# Residue replacements in a nanobody against Si:ch211-66k16.27

The target was Si:ch211-66k16.27 from Otomorpha, possibly a single domain of it: ATFSLREKAQFVDKNYAALIQKVSSVMAIADELKNKGMIHEEKYSEIRAEQTNQGKMRMLFEALNSGGDRVKNDFYYALRDHEPYLFKDLGT

The starting nanobody, numbered sequentially rather than by an antibody scheme, was: QVQLQESGGGLVQTGGSLRLSCKASGRSFSIYAMAWSRQAPGKQREFVASINDSGDDTYYSGSVKGRFTVSRDNAKETVYLQMNDLKPEDSAVYYCAAALINFPASDEEYYGYWGRGTQVTVSS

All structures and outcomes here came from model predictions, not from experiments.

## Trial 1: Ala105Ser

Ala105, in the binder's CDR3, had no steady contact with the target. With serine there, the modelled interface deteriorated relative to the reference (the best design so far, here the starting nanobody), so the replacement was dropped. Ser105 made no steady contact either. Binder Tyr110 gained one with target Val71, but this did not explain the decline.

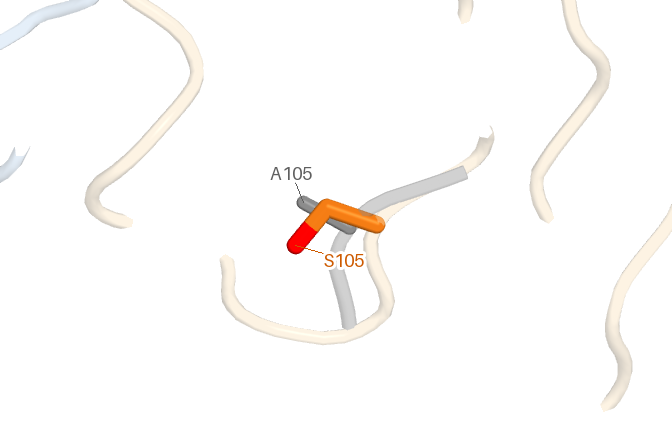
Ala105Ser with no target residue close enough to draw, in close-up colours of gray for the old side chain, orange for the new and blue for the target. In every panel, a dashed line is a polar contact in that particular model; some don't hold up in repeat predictions, and the text doesn't count them.

## Trial 2: Arg27Trp/Tyr32Val

In CDR1, Arg27 formed a salt bridge with target Glu46 and lay near the like-charged Lys43, while Tyr32 only grazed target Ser66. The pair was computed to be highly unfavorable, and the nanobody could no longer be placed with confidence. Losing the salt bridge or the aromatic ring at 32 might have been responsible, but the two effects could not be separated.

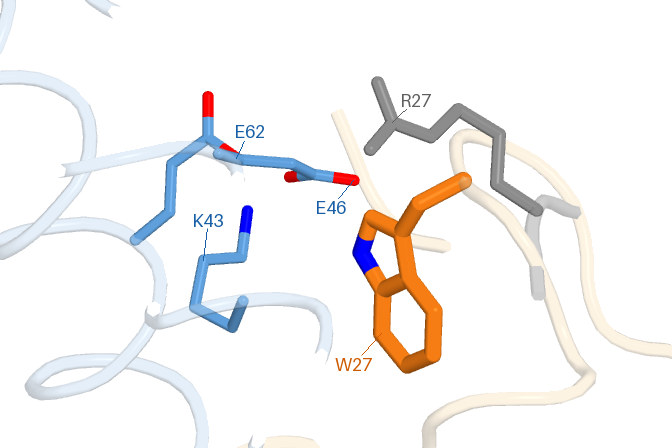
Arg27Trp with target Lys43, Glu46 and Glu62.

## Trial 3: Asn102His

CDR3 residue Asn102 rested against target Gly37, and their backbones shared a hydrogen bond. Histidine was predicted to be strongly deleterious, leaving no reliable binding mode. Its rigid ring may have been too bulky for such a close approach to the target's loop.

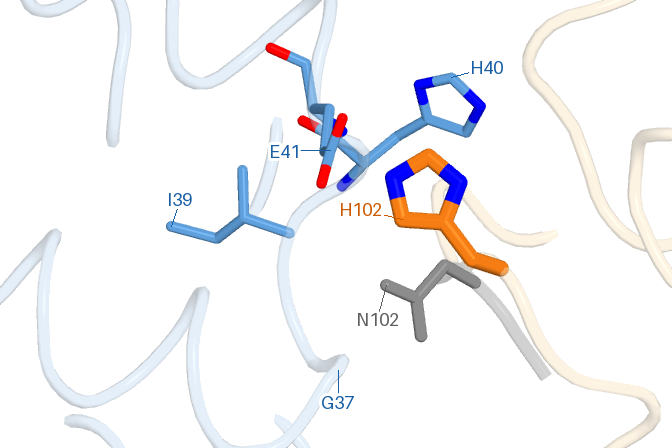
Asn102His overlaid on the reference pose, with target Gly37, Ile39, His40 and Glu41.

## Trial 4: Ile31Leu

Ile31 of CDR1 lay against target His40 and Glu42. The replacement was predicted to be neutral, and the reference kept isoleucine. Leucine touched the same two residues, suggesting that this patch accepted an aliphatic side chain of that size with either branching pattern.

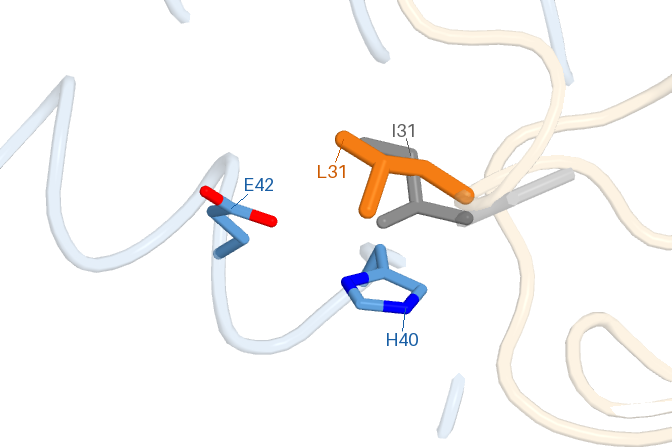
Ile31Leu with target His40 and Glu42.

## Trial 5: Tyr110Phe/Tyr113Asp

In CDR3, Tyr110 contacted target Met38 and Arg70, and Tyr113 leaned on target Ser66. The double variant was about level by the score and was not adopted. Phe110 kept both contacts and Asp113 hydrogen-bonded to Ser66, while binder Glu109 lost its salt bridge to Arg70. The tyrosine features that were removed seemed dispensable in this combination, although gains and losses could have cancelled.

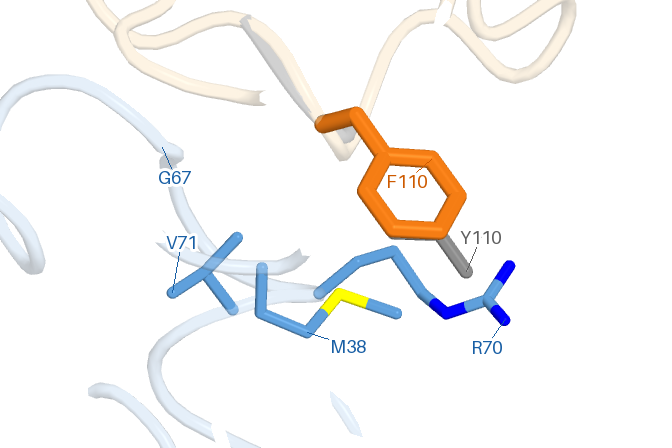
Tyr110Phe with target Met38, Gly67, Arg70 and Val71.

## Trial 6: Gly112Leu

Gly112 in CDR3 made a backbone-to-backbone hydrogen bond with target Ser66. The modelled interface deteriorated sharply with leucine, and no dependable complex emerged. Glycine lets two main chains come very close and can adopt angles that other residues resist, so leucine probably either crowded the target or strained the loop.

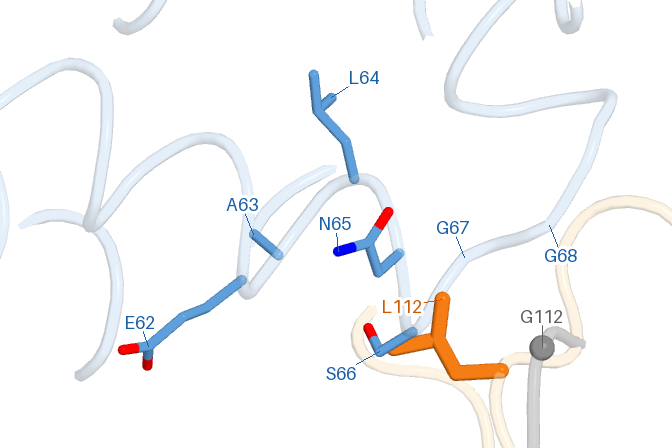
Gly112Leu overlaid on the reference pose, with target residues Glu62 through Gly68.

## Trial 7: Tyr32His

Tyr32 of CDR1 made only glancing contact with target Ser66. The histidine variant was far inferior by the score, with an uncertain placement. So small a contact did not explain this. Since valine at 32 had also been part of a poor variant, the tyrosine may have supported the binder's own loops.

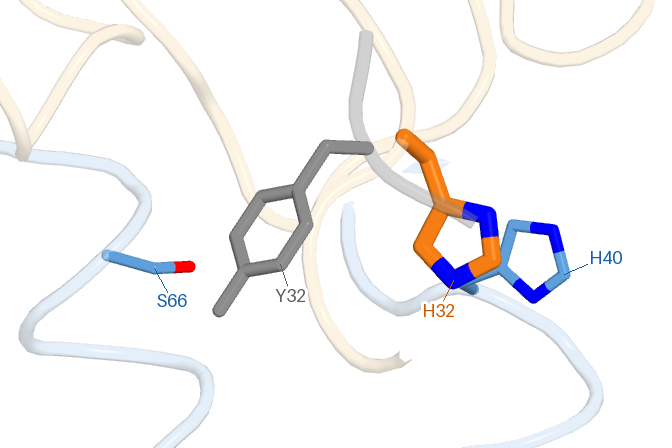
Tyr32His overlaid on the reference pose, with target His40 and Ser66.

## Trial 8: Asp107Asn

Asp107 in CDR3 formed a salt bridge with target Arg70. Asparagine was predicted to be beneficial, and this variant became the reference. Asn107 had no steady target contact, so the contacts did not account for the gain. Binder Glu109 also paired with Arg70, and a second carboxylate nearby may have added repulsion or desolvation cost for little return.

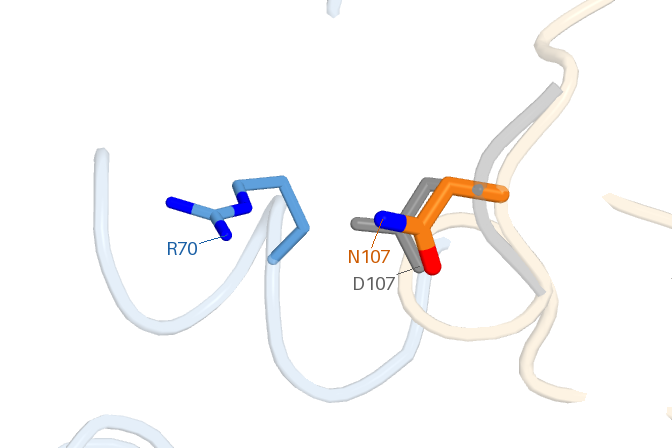
Asp107Asn with target Arg70.

## Trial 9: Tyr110Ser

The CDR3 residue Tyr110 lay against target Met38 and Arg70. Serine was computed to be very unfavorable, and the model found no convincing arrangement. Serine retained a hydroxyl but lacked the ring, whereas phenylalanine had preserved both contacts in trial 5. The broad aromatic surface, well suited to methionine and arginine side chains, was probably what mattered.

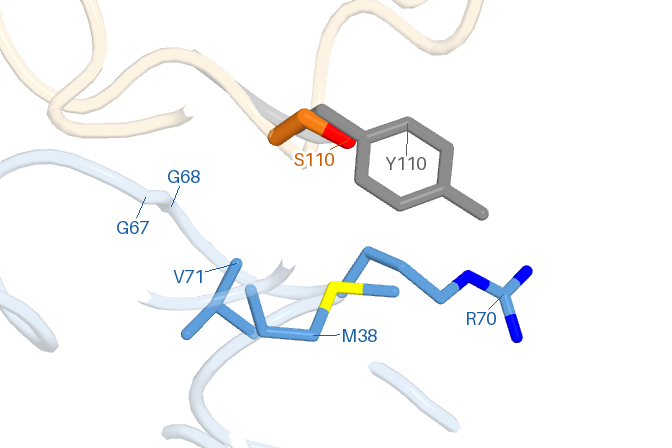
Tyr110Ser overlaid on the reference pose, with target Met38, Gly67, Arg70 and Val71.

## Trial 10: Tyr113Phe

In the current reference, Tyr113 of CDR3 touched target Asn65 and Ser66. Phenylalanine was predicted to be severely deleterious, and the binding mode became unreliable. Aspartate had been tolerated here in trial 5, albeit in a different background, so a polar group might suit this polar patch better than a bare ring. That remained tentative, because no hydrogen bond from the tyrosine to the target was seen.

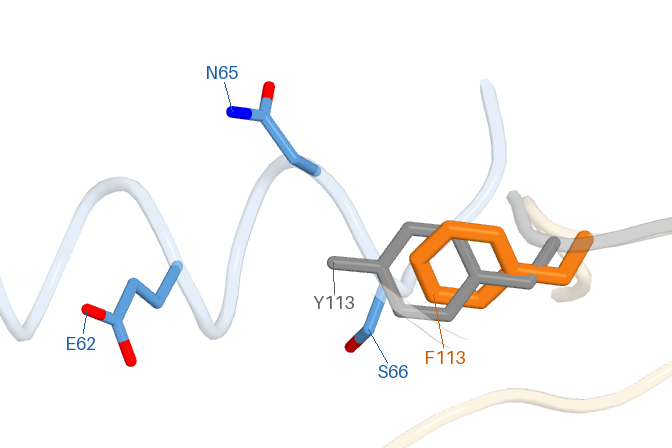
Tyr113Phe with target Glu62, Asn65 and Ser66.

## Trial 11: Glu109Asp

Glu109 in CDR3 touched target Leu5, made backbone hydrogen bonds with Asp69 and Arg70, and formed a salt bridge with Arg70. With aspartate the modelled interface was essentially unchanged, and glutamate stayed. All those interactions survived, apparently because the flexible arginine could still reach the shorter acid.

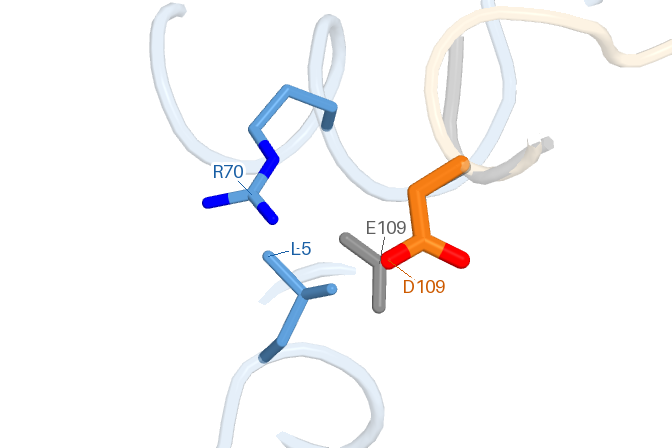
Glu109Asp with target Leu5 and Arg70.

## Trial 12: Glu109Gln

Binder Glu109 again started from its contacts with target Leu5, Asp69 and Arg70, including the salt bridge. Glutamine proved much inferior by the score, yielding no trustworthy complex. It had glutamate's length without its charge, so together with the aspartate result it suggested that charge counted for more than reach. The bridge had lapsed without a net penalty in trial 5, but that variant still carried acids at both 107 and 109.

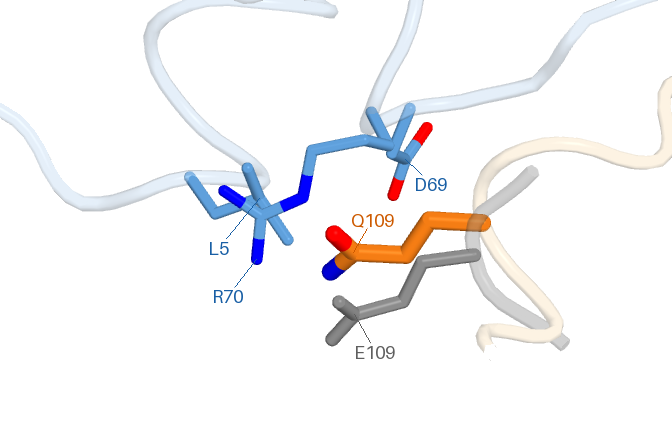
Glu109Gln overlaid on the reference pose, with target Leu5, Asp69 and Arg70.

## Trial 13: Gly112Pro

The backbone of CDR3 Gly112 was hydrogen-bonded to that of target Ser66. Proline was computed to be strongly unfavorable, and the nanobody's position was left undetermined. Proline restricts the backbone and lacks an amide hydrogen, but leucine had also fared badly, so the shared problem was probably having a side chain at all.

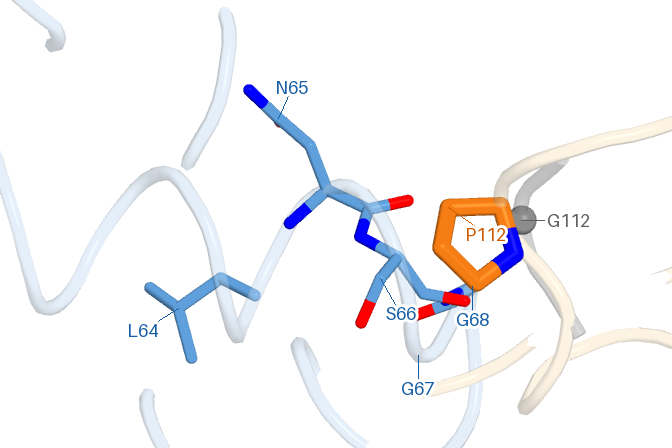
Gly112Pro overlaid on the reference pose, with target residues Leu64 through Gly68.

## Trial 14: Asp53Ser/Gly112Asn

Asp53 of CDR2 sat against target His40 and hydrogen-bonded to it, while Gly112 of CDR3 held its backbone bond to target Ser66. The modelled interface deteriorated greatly, with no well-defined placement. Given the other replacements at 112, asparagine could have been enough to cause this, which left the effect of Ser53 unknown.

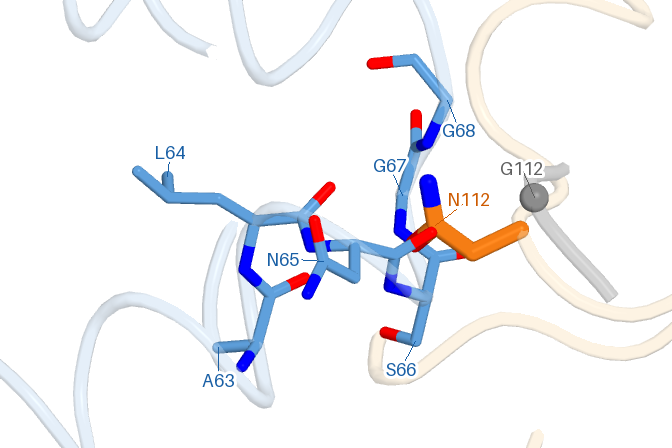
Gly112Asn overlaid on the reference pose, with target residues Ala63 through Gly68.

## Trial 15: Leu100Met

Leu100 in CDR3 made backbone hydrogen bonds to target His40 and Ser66 and also lay against Ser66. The methionine variant was superior by the score and became the reference, retaining Asn107. Met100 kept those interactions and added contact with target Lys43. Its longer, unbranched side chain probably reached the lysine's aliphatic stem without disturbing the backbone.

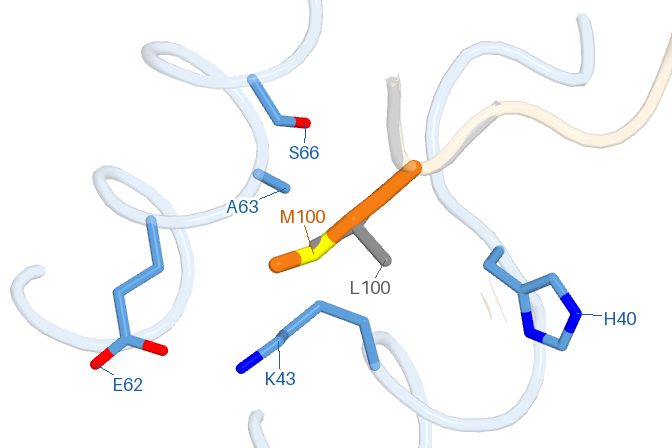
Leu100Met with target His40, Lys43, Glu62, Ala63 and Ser66.

## Trial 16: Asn102Ser/Tyr110Phe

Within CDR3, Asn102 touched target Gly37, shared a backbone bond with it, and now also hydrogen-bonded to the backbone of Ile39. Tyr110 contacted target Met38 and Arg70. The modelled interface improved, and both replacements joined Met100 and Asn107 in the reference.

Ser102 kept the backbone bond and, in place of the Ile39 bond, made another to the main chain of Gly37. Phe110 retained both contacts. A small polar residue plausibly fitted the target loop where histidine had not, but neither replacement was tested alone, so the gain belonged to the pair.

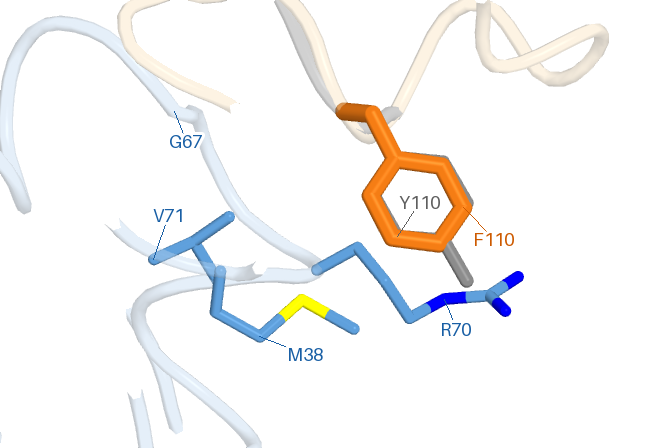
Tyr110Phe with target Met38, Gly67, Arg70 and Val71.

## Trial 17: Asp53Ser/Glu109Trp

Asp53 in CDR2 hydrogen-bonded to target His40, and Glu109 in CDR3 engaged target Leu5, Asp69 and Arg70. The combination was predicted to be highly deleterious and gave no credible binding mode. Tryptophan removed the charge at 109, as glutamine had, and added considerable bulk. That may have sufficed, so Ser53 again could not be judged separately.

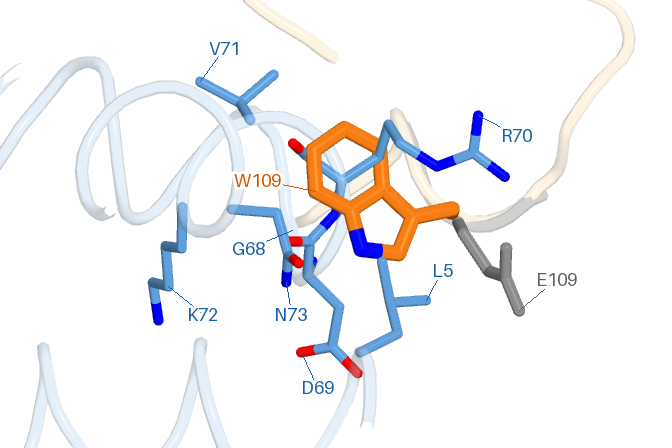
Glu109Trp overlaid on the reference pose, with target Leu5, Asp69, Arg70 and Val71.

## Trial 18: Ile101Pro

Ile101 of CDR3 made hydrophobic contact with target Met38. By the score, proline was markedly inferior, and the complex could not be modelled reliably. Besides offering less surface to the methionine, it may have distorted the stretch between binder residues 100 and 102, both of which bonded to the target's backbone.

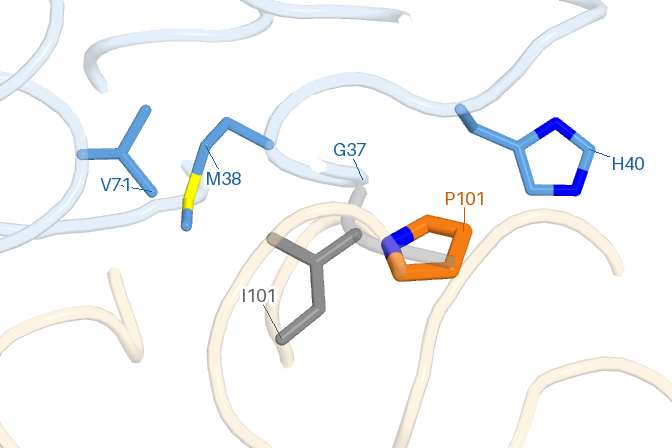
Ile101Pro overlaid on the reference pose, with target Gly37, Met38, His40 and Val71.

## Trial 19: Phe110Lys

Phe110 in CDR3 rested against target Met38 and Arg70. Lysine was computed to be very unfavorable, with no confident placement. It probably suffered from lacking a ring, as serine had, and its positive charge may also have repelled Arg70.

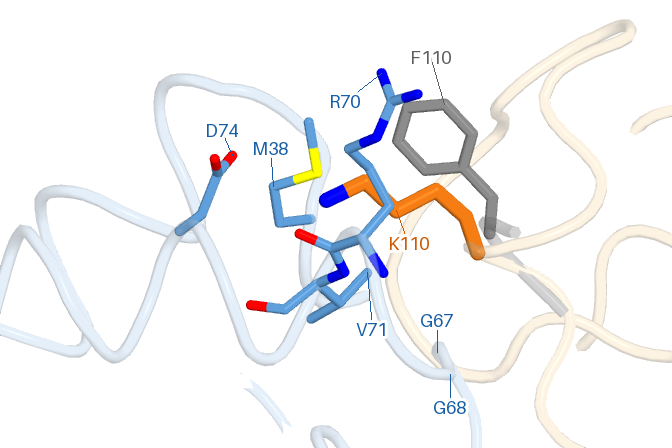
Phe110Lys overlaid on the reference pose, with target Met38, Gly67, Arg70, Val71 and Asp74.

## The best design and what the target wanted

The best design came from trial 16 and carried Leu100Met/Asn102Ser/Asp107Asn/Tyr110Phe. It was far superior to the start by the score, and its interface was predicted with confidence.

Its sequence was: QVQLQESGGGLVQTGGSLRLSCKASGRSFSIYAMAWSRQAPGKQREFVASINDSGDDTYYSGSVKGRFTVSRDNAKETVYLQMNDLKPEDSAVYYCAAAMISFPASNEEFYGYWGRGTQVTVSS

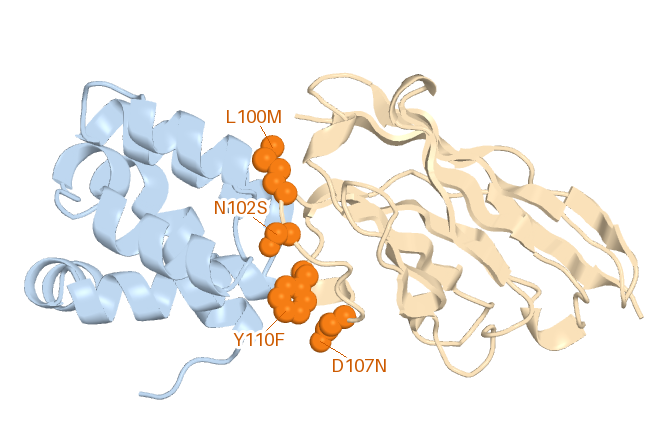
The whole final complex, with the target in pale blue, the binder in pale orange and the side chains that differ from the start as orange spheres.

The predictions favored a CDR3 whose backbone bonded to target Gly37, His40, Ser66, Asp69 and Arg70, through binder positions 100, 102, 109 and 112. They favored methionine at 100 to reach target Lys43, a small polar residue at 102, an acid at 109 facing Arg70, and glycine at 112. Target Met38 was covered by binder Ile101, Phe103 and an aromatic ring at 110. Neutral asparagine was preferred to aspartate at 107, and position 113 seemed to need a polar group. Outside CDR3, the predictions supported isoleucine or leucine at 31 and tyrosine at 32, while Asp53 kept its bond to target His40 but was never changed alone.

The models disfavored every side chain tried at 112, proline at 101, histidine at 32 or 102, serine at 105, and phenylalanine at 113, along with loss of the charge at 109 or the ring at 110.